The target is the ribonuclease P protein component from Candidatus Aeolococcaceae.

Target sequence: MIRRHRLSGRRRFAAVRTAGFRASSGSVRSQLAGNGLDVARVGFALVGLRSAVRRNLLRRRLREAVRPLLGGLAGYDVVLVAGIEALELPFCALREAVEKATNRTVERSRRAPAGSTADNGPMTTSAGLGR

Starting nanobody, numbered sequentially along the chain: EVQLVESGGGLVRAGGSLRLSCAASLRTSSSDDVNMGWFRQDPGKEREFVAAINWDDGSTSYPDSVKGRFTISKDNARNAVYLQMNNLKPEDTAVYYCAVSIFNWRTFRYSRYWGQGTQVTVSS

Predicted structure:
């Protein structure tokens, strides 16, 4: 993925994590926040993976999956969050999950009032299995 | 701790159908992102993804090998997920495992749990 589309730096990741709209689809989670630019910047948070080989493989697959979406993500800093279950997907399923998760975060961002920070869904969610 | 109980496996002829069930006992918070799914495994091979569903919004994912033939669904009242498998082929023969992944948005902690598996055998 081209350097100008890479989200880098602890501060930028923290800003997205704190203020970003969030959603998931399957094994992929997306957080995004407006960046005031005309390009997208994308970073990756790989959770529950200790193997450097597996982390690098998953990061590469996520980059490939998001590359065709970059035009539609212009103006956002995006963090994709994924663990081992995303690495278990065939690429076609991973691509679909990335697209759906990012589309949902963009949709949530567009519904927010202008100038607001992220509201990451209803105050109470009843969708959990059990609790 | 999470408990997963699978059922519905068995022997079926090619072209037939089966419905797998997975009952889950989960303790989750409003900050948890819960995904449930089905995987399958031949002896000596790595587990293969079959289907996943997000417990909150119901979004689903499938590989091309089962897309259009298998459908994952959920029942919130029963804390259960199902896999409807239609037009079964001999290559669908495997042990099918239910799995749950729990990601916490607040802590970024991630946990993964597996059932014991149920055998599906498709005869030609």
């Amino acid at each position: 993925m081209i350097r100008r589309h890479r989200l880098s730096g602890r501060r930028r990741f923290a800003a997205v994590r704190t203020a970003g709209f969030r959603a998931s689809s399957g094994s992929v989670r997306s957080q995004l926040a407006g960046n005031g630019l005309d390009v997208a910047r994308v970073g990756f948070a790989l959770v529950g993976l200790r193997s450097a080989v597996r982390r690098n493989l998953l990061r590469r697959r996520l980059r490939e999956a998001v590359r065709p979406l970059l035009g539609g993500l212009a103006g956002y800093d995006v963090v994709l969050v994924a663990g081992i279950e995303a690495l278990e997907l065939p690429f076609c399923a991973l691509r679909e999950a990335v697209e759906k998760a990012t589309n949902r975060t963009v949709e949530r961002s567009r519904r927010a009032p202008a100038g607001s920070t992220a509201d990451n869904g209803p105050m109470t969610t009843s969708a959990g299995l059990g609790r | 701790e999470v408990q997963l109980v699978e059922s519905g496996g068995g022997l079926v002829r090619a072209g037939g159908s089966l419905r797998l069930s997975c009952a889950a006992s989960l303790r989750t918070s409003s900050s948890d992102d819960v995904n449930m799914g089905w995987f399958r495994q031949d002896p000596g091979k790595e587990r293969e993804f079959v289907a996943a569903i997000n417990w909150d919004d119901g979004s689903t994912s499938y590989p091309d090998s089962v897309k259009g033939r298998f459908t994952i669904s959920k029942d919130n009242a029963r804390n259960a997920v199902y896999l409807q498998m239609n037009n079964l082929k001999p290559e669908d023969t495997a042990v099918y495992y239910c799995a749950v992944s729990i990601f916490n948005w607040r802590t970024f902690r991630y946990s993964r749990y597996w059932g014991q598996g149920t055998q599906v055998t498709v005869s030609s």

All structures and binding outcomes here come from computation, not measurement.

Problem: Can S101G/F103H be regarded as beneficial for engaging the target?

Solution: No, it is predicted to be highly detrimental. In the reference, for now the starting nanobody, CDR3's Ser101 grazes target Glu85, while Phe103 rests against target Arg29, Val47 and Val81. The new design has no reliable pose. Polar histidine may suit those valines poorly, though glycine could also loosen the loop.

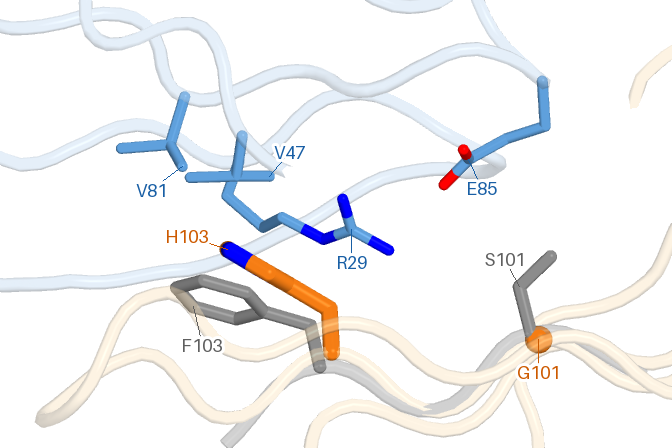
S101G/F103H overlaid on the reference pose near target Arg29, Val47, Val81 and Glu85, with old side chains gray, new ones orange and target residues blue. Here and below, any dashes link polar atoms that lie close in one sampled model; only those that persist from model to model count as bonds in the text.

Problem: Is binding enhanced by S30G/R112Q?

Solution: No, predicted binding is greatly diminished. CDR1's Ser30 has no lasting contact, but CDR3's Arg112 leans on target Glu85 and forms a salt bridge with Glu88. Glutamine gives up that charge, although without a dependable pose the cause stays uncertain.

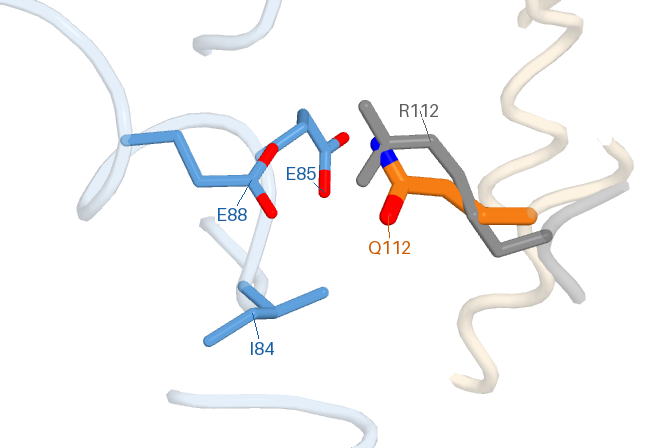
R112Q overlaid on the reference pose beside target Ile84, Glu85 and Glu88.

Problem: Does T28Y/D56K/W105D retain, exceed or fall short of the reference's binding?

Solution: It is predicted to fall far short. Binder Thr28 and Asp56 have no regular partners, whereas CDR3's Trp105 covers target Arg22, Arg29 and Gln31. No convincing pose emerges, perhaps because little aspartate cannot replace a broad ring lying across long side chains.

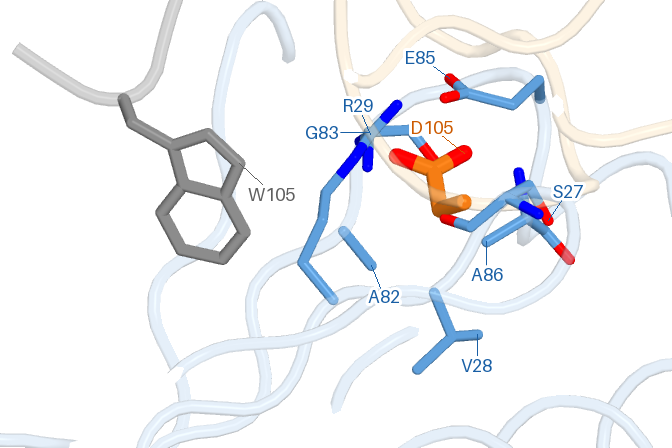
W105D overlaid on the reference pose, with target Ser27, Arg29 and Glu85 among the residues drawn.

Problem: What happens to affinity when T28Y/S29K is introduced?

Solution: Predicted affinity falls sharply. Neither CDR1 position holds a contact with the target before or after, so the contacts do not explain it.

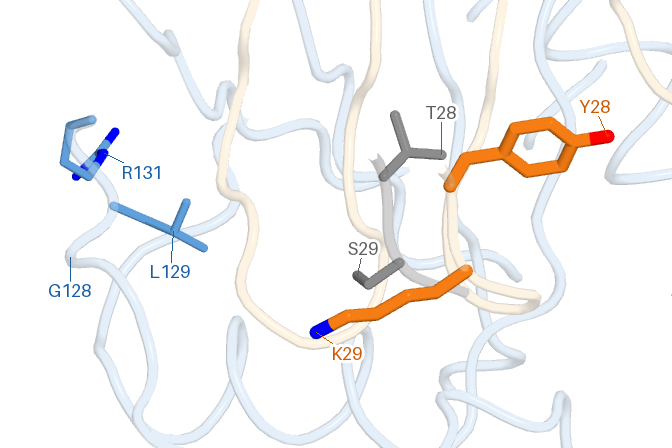
T28Y/S29K with target Gly128, Leu129 and Arg131.

Problem: Could D57S/S101I cost the binder some of its grip?

Solution: Yes, the modelled grip loosens greatly, and the pose becomes uncertain. Serine cannot keep the salt bridge from CDR2's Asp57 to target Arg104. Isoleucine at binder position 101 also puts hydrophobic bulk near target Glu85, so either mutation could be responsible.

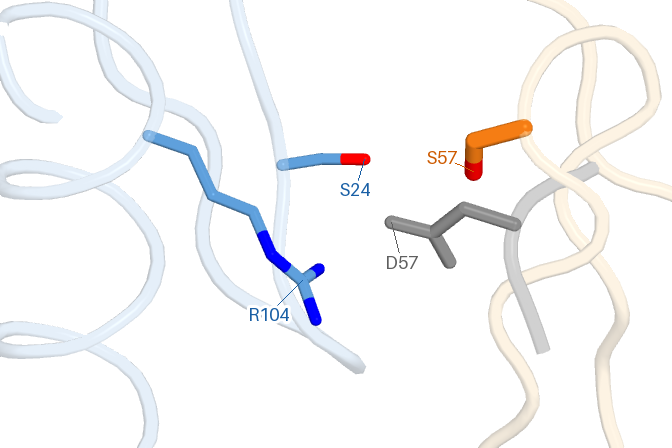
D57S with target Ser24 and Arg104.

Problem: Can S30P/N35T/R106P be considered beneficial?

Solution: No, it is predicted to be detrimental. CDR1's Asn35 hydrogen-bonds to the backbone of target Gly26, while threonine only brushes target Arg29. Binder Pro30 stays out of contact, and Pro106 preserves CDR3's backbone hydrogen bond to target Arg17. Framework Phe49 trades target Leu89 and Pro90 for Glu88, but no single cause stands out.

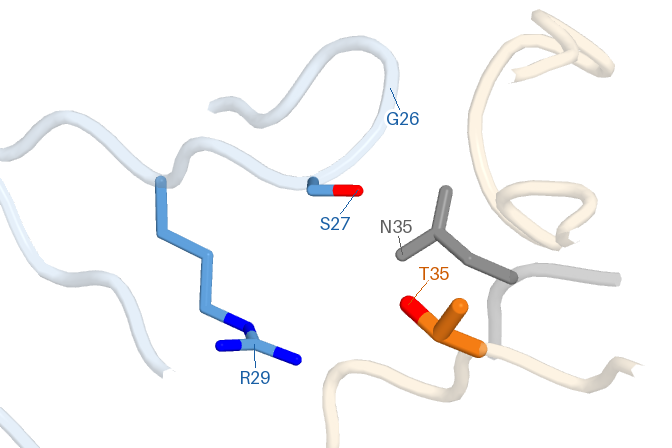
N35T beside target Gly26, Ser27 and Arg29.

Problem: Does S30R/N35K/Y110W enhance binding?

Solution: No, computed binding is much diminished, with no trustworthy pose. CDR3's Tyr110 sits against target Val47, Gly48, Ile84 and Glu85, hydrogen-bonding to the last. Tryptophan may be too large there, and the two new positive charges in CDR1 may suit this arginine-rich target badly.

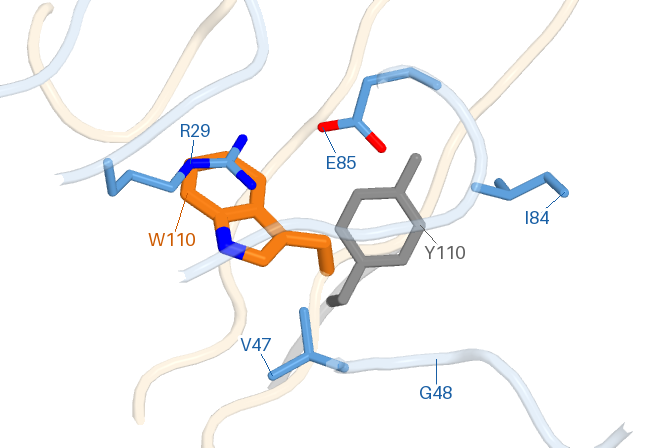
Y110W overlaid on the reference pose among target Arg29, Val47, Gly48, Ile84 and Glu85.

Problem: Does R106I/R112S match, exceed or fall short of the reference?

Solution: Its predicted binding falls far short. Binder Ile106 only skims target Arg17, without the backbone hydrogen bond, and Ser112 reaches neither target Glu85 nor Glu88. The pose moves, and binder Tyr110 stops packing against target Ile84 and Glu85. Together, the mutations seem to weaken CDR3's hold on that helix.

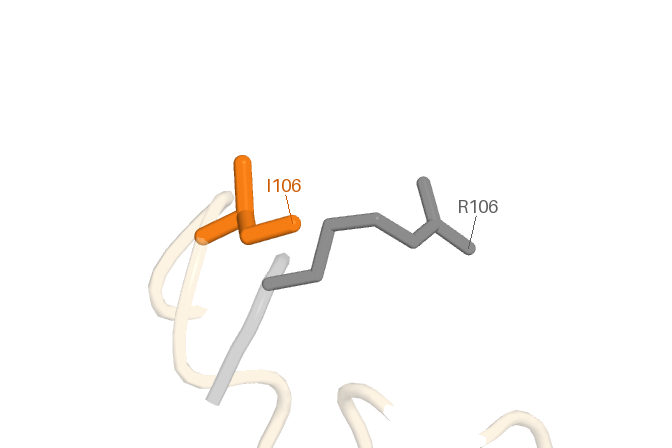
R106I, with no target residue near enough to draw.

Problem: What happens to affinity with L26M/N35G?

Solution: Predicted affinity drops steeply, and no clear pose is found. Binder Leu26 has no stable contact to lose. Glycine removes the Asn35 side chain that meets target Gly26, and might make the end of CDR1 too flexible.

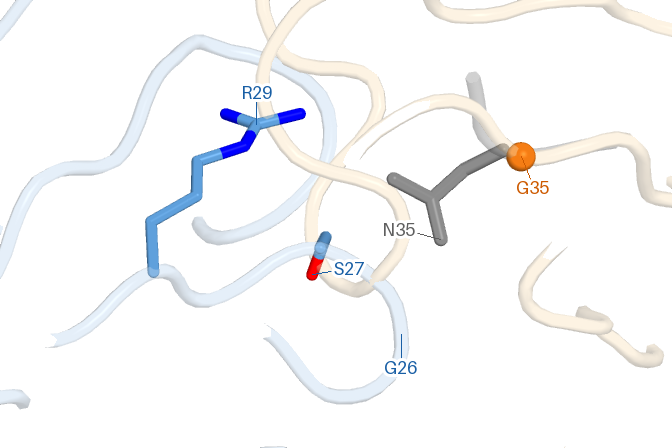
N35G overlaid on the reference pose near target Gly26, Ser27 and Arg29.

Problem: Could D57A/F103G weaken the binder's grip?

Solution: Yes, the predicted grip is far looser, with no settled pose. The binder gives up both the acid that pairs with target Arg104 and the ring covering target Val47 and Val81. Both losses plausibly matter, but their effects cannot be separated.

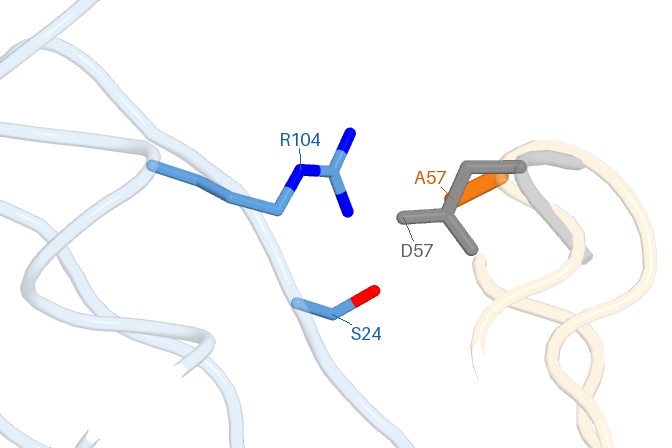
D57A overlaid on the reference pose near target Ser24 and Arg104.

Problem: Is W55L/W105Y beneficial for engaging the target?

Solution: No, it is predicted to be strongly detrimental, leaving the pose unresolved. Tyrosine keeps binder position 105 aromatic but offers less surface to target Arg22, Arg29 and Gln31. CDR2's Trp55 has no consistent target contact, though it might support its own loop.

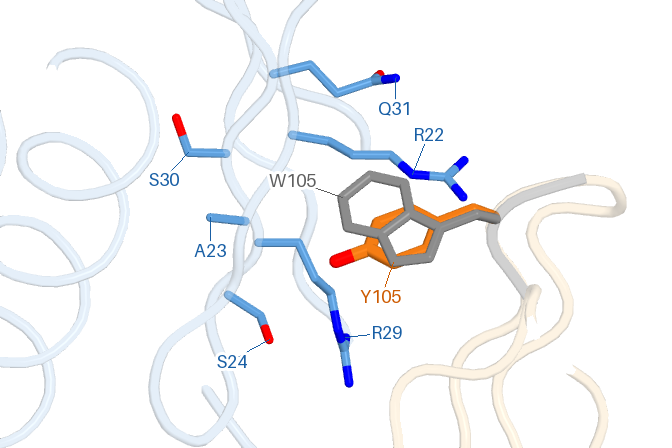
W105Y overlaid on the reference pose near target Arg22, Arg29 and Gln31.

Problem: Is binding enhanced by W55E/S59V?

Solution: No, predicted binding is diminished. CDR2's Val59 presses against target Ser25 and Gly26, which serine only grazed, while Glu55 finds no partner. The binder repositions, and its Phe49 leaves target Leu89 and Pro90 for Glu85 and Glu88. The closer local packing apparently does not make up for the other changes.

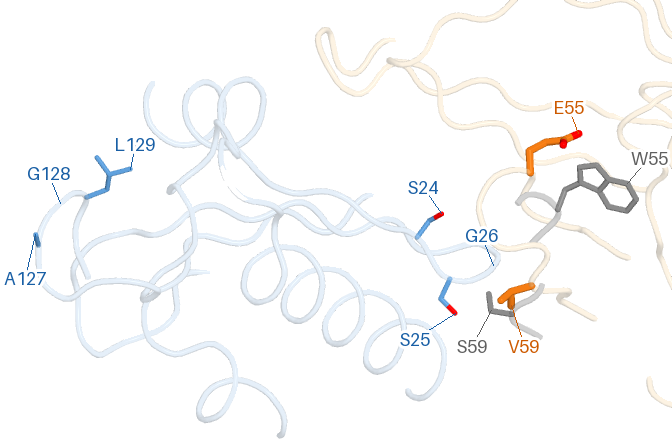
W55E/S59V with target Ser24 to Gly26 and Ala127 to Leu129.

Problem: Does D57F/S59M/R112S retain, exceed or fall short of the reference's binding?

Solution: It is predicted to fall far short, with no credible pose. The binder loses the charges that pair with target Arg104 and Glu88. Two bulky hydrophobic side chains in CDR2 may also sit badly by the polar surface around target Ser25.

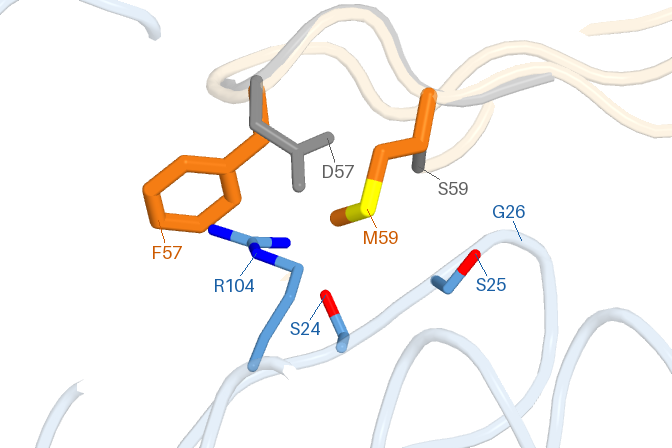
D57F/S59M overlaid on the reference pose near target Ser24, Ser25, Gly26 and Arg104.

Problem: What happens to affinity when R106V/Y110L is introduced?

Solution: Predicted affinity rises, and this design becomes the reference. Binder Val106 keeps the backbone hydrogen bond to target Arg17, which needs no arginine side chain. Binder Leu110 still touches target Val47 and Glu85, exchanges Gly48 and Ile84 for Gly83, and gives up tyrosine's hydrogen bond. A compact hydrophobic residue may fit better here, but either mutation could supply the gain.

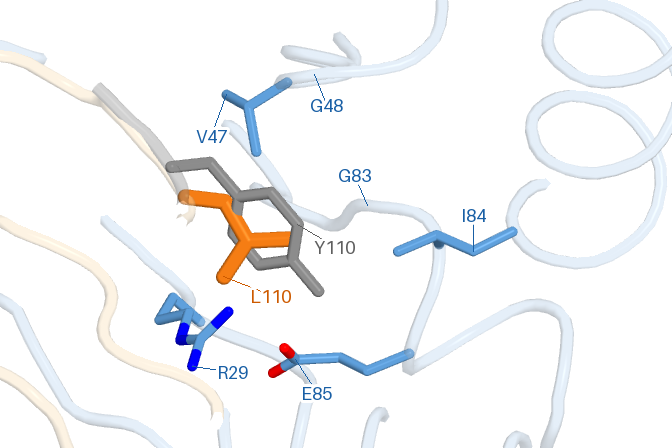
Y110L among target Arg29, Val47, Gly48, Gly83, Ile84 and Glu85.

Problem: Could S31N/N35S/R112Y cost the binder some of its grip?

Solution: No, the modelled grip tightens, and these mutations join the reference. Binder Asn31 gains a hydrogen bond to target Arg22, while Ser35 lets go of target Gly26. Binder Tyr112 trades arginine's contact with target Ile84 and salt bridge to Glu88 for packing and a hydrogen bond with Glu85. The pose adjusts, and framework Glu46 pairs with target Arg54. The new contacts seem to outweigh the lost ones, so neither the Gly26 bond from position 35 nor the Glu88 bridge looks essential.

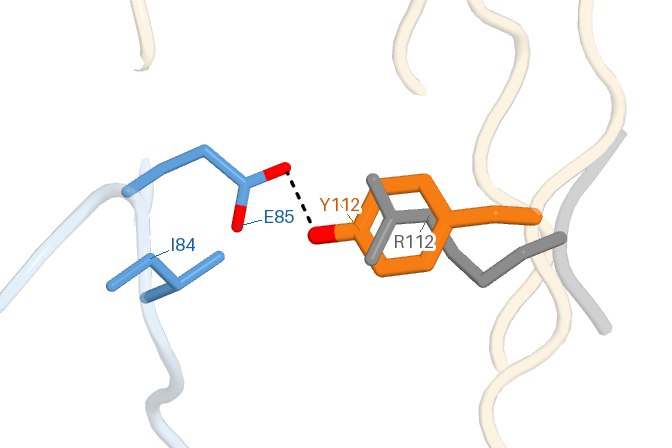
R112Y beside target Ile84 and Glu85, with the previous binder overlaid on the new pose.

Problem: Can N54K/D56Y be regarded as beneficial?

Solution: No, it is predicted to be very detrimental. CDR2's Lys54 swaps a hydrogen bond to target Ser24 for one to the Gly26 backbone, and brings positive charge close to target Arg29. In the current reference, binder Asp56 bridges to target Arg104 and Arg108, whereas tyrosine merely brushes target Thr124. Repulsion and lost charge pairing probably both contribute.

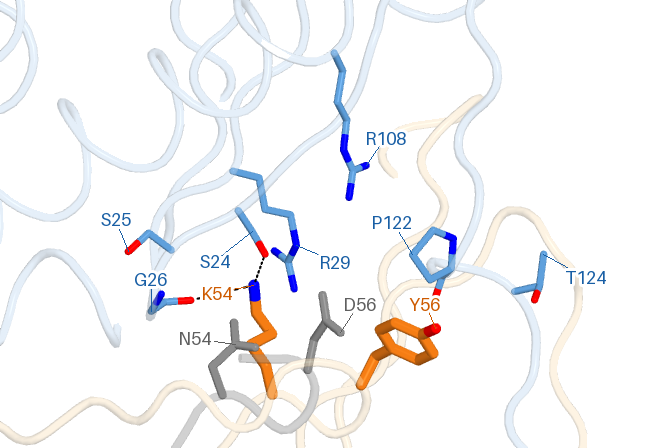
N54K/D56Y near target Ser24, Gly26, Arg29, Arg108 and Thr124.

Problem: Is binding enhanced by N31D/N54D/W105Y?

Solution: No, predicted binding is greatly diminished, and no pose is well supported. The aspartates replace binder asparagines that hydrogen-bond to target Arg22 and Ser24, and tyrosine shrinks the ring spanning target Arg22, Ala23, Arg29, Ser30 and Gln31. Adding acids near a basic surface evidently guarantees nothing.

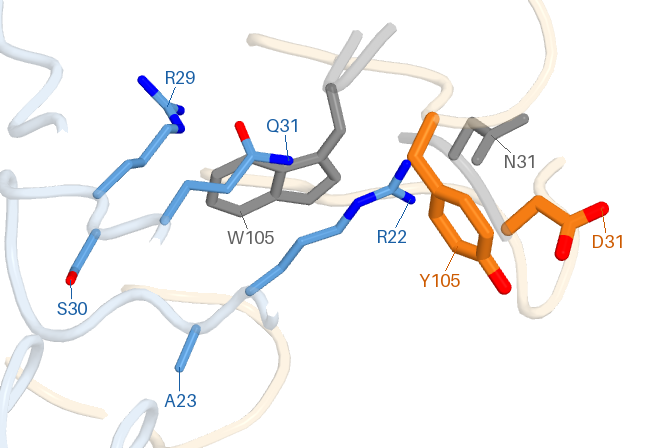
N31D/W105Y overlaid on the reference pose near target Arg22, Ala23, Arg29, Ser30 and Gln31.

The best design carries S31N/N35S/R106V/Y110L/R112Y and is predicted to bind far better than the starting nanobody: EVQLVESGGGLVRAGGSLRLSCAASLRTSSNDDVSMGWFRQDPGKEREFVAAINWDDGSTSYPDSVKGRFTISKDNARNAVYLQMNNLKPEDTAVYYCAVSIFNWVTFRLSYYWGQGTQVTVSS

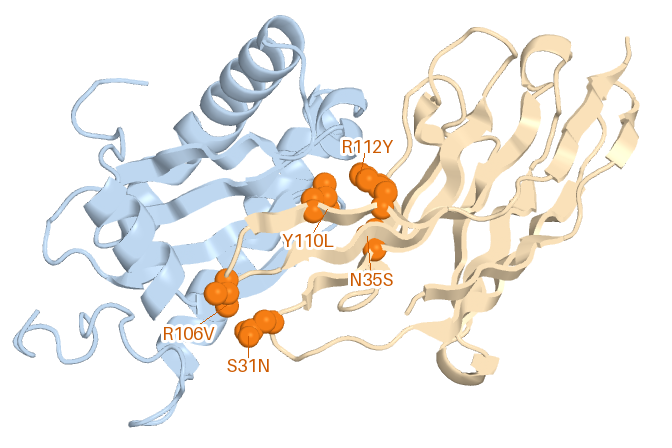
The final complex, with the target pale blue, the binder pale orange and the mutated side chains as orange spheres.

The predictions favor a CDR3 that covers the target's strands with hydrophobic side chains: Phe103 on target Arg29 and Val81, Trp105 across Arg22, Arg29 and Gln31, Phe108 on Arg17, Ala45, Val79 and Val81, and compact Leu110 on Val47. Binder Tyr112, Phe39 and Phe49 meet the target helix carrying Glu85.

Around this core, they favor acids facing arginines: binder Asp33 with target Arg29, Glu46 with Arg54, Asp56 with Arg104 and Arg108, and Asp57 with Arg104. Small, neutral polar residues supply hydrogen bonds, from binder Asn31 to target Arg22, Asn54 to Ser24, and Ser59 and Ser61 to the stretch from Ser25 to Ser27.

They disfavor shrinking binder Phe103 or Trp105, removing the CDR2 acids, or placing positive charge near target Arg29. Because every design combines mutations, these preferences remain inferences.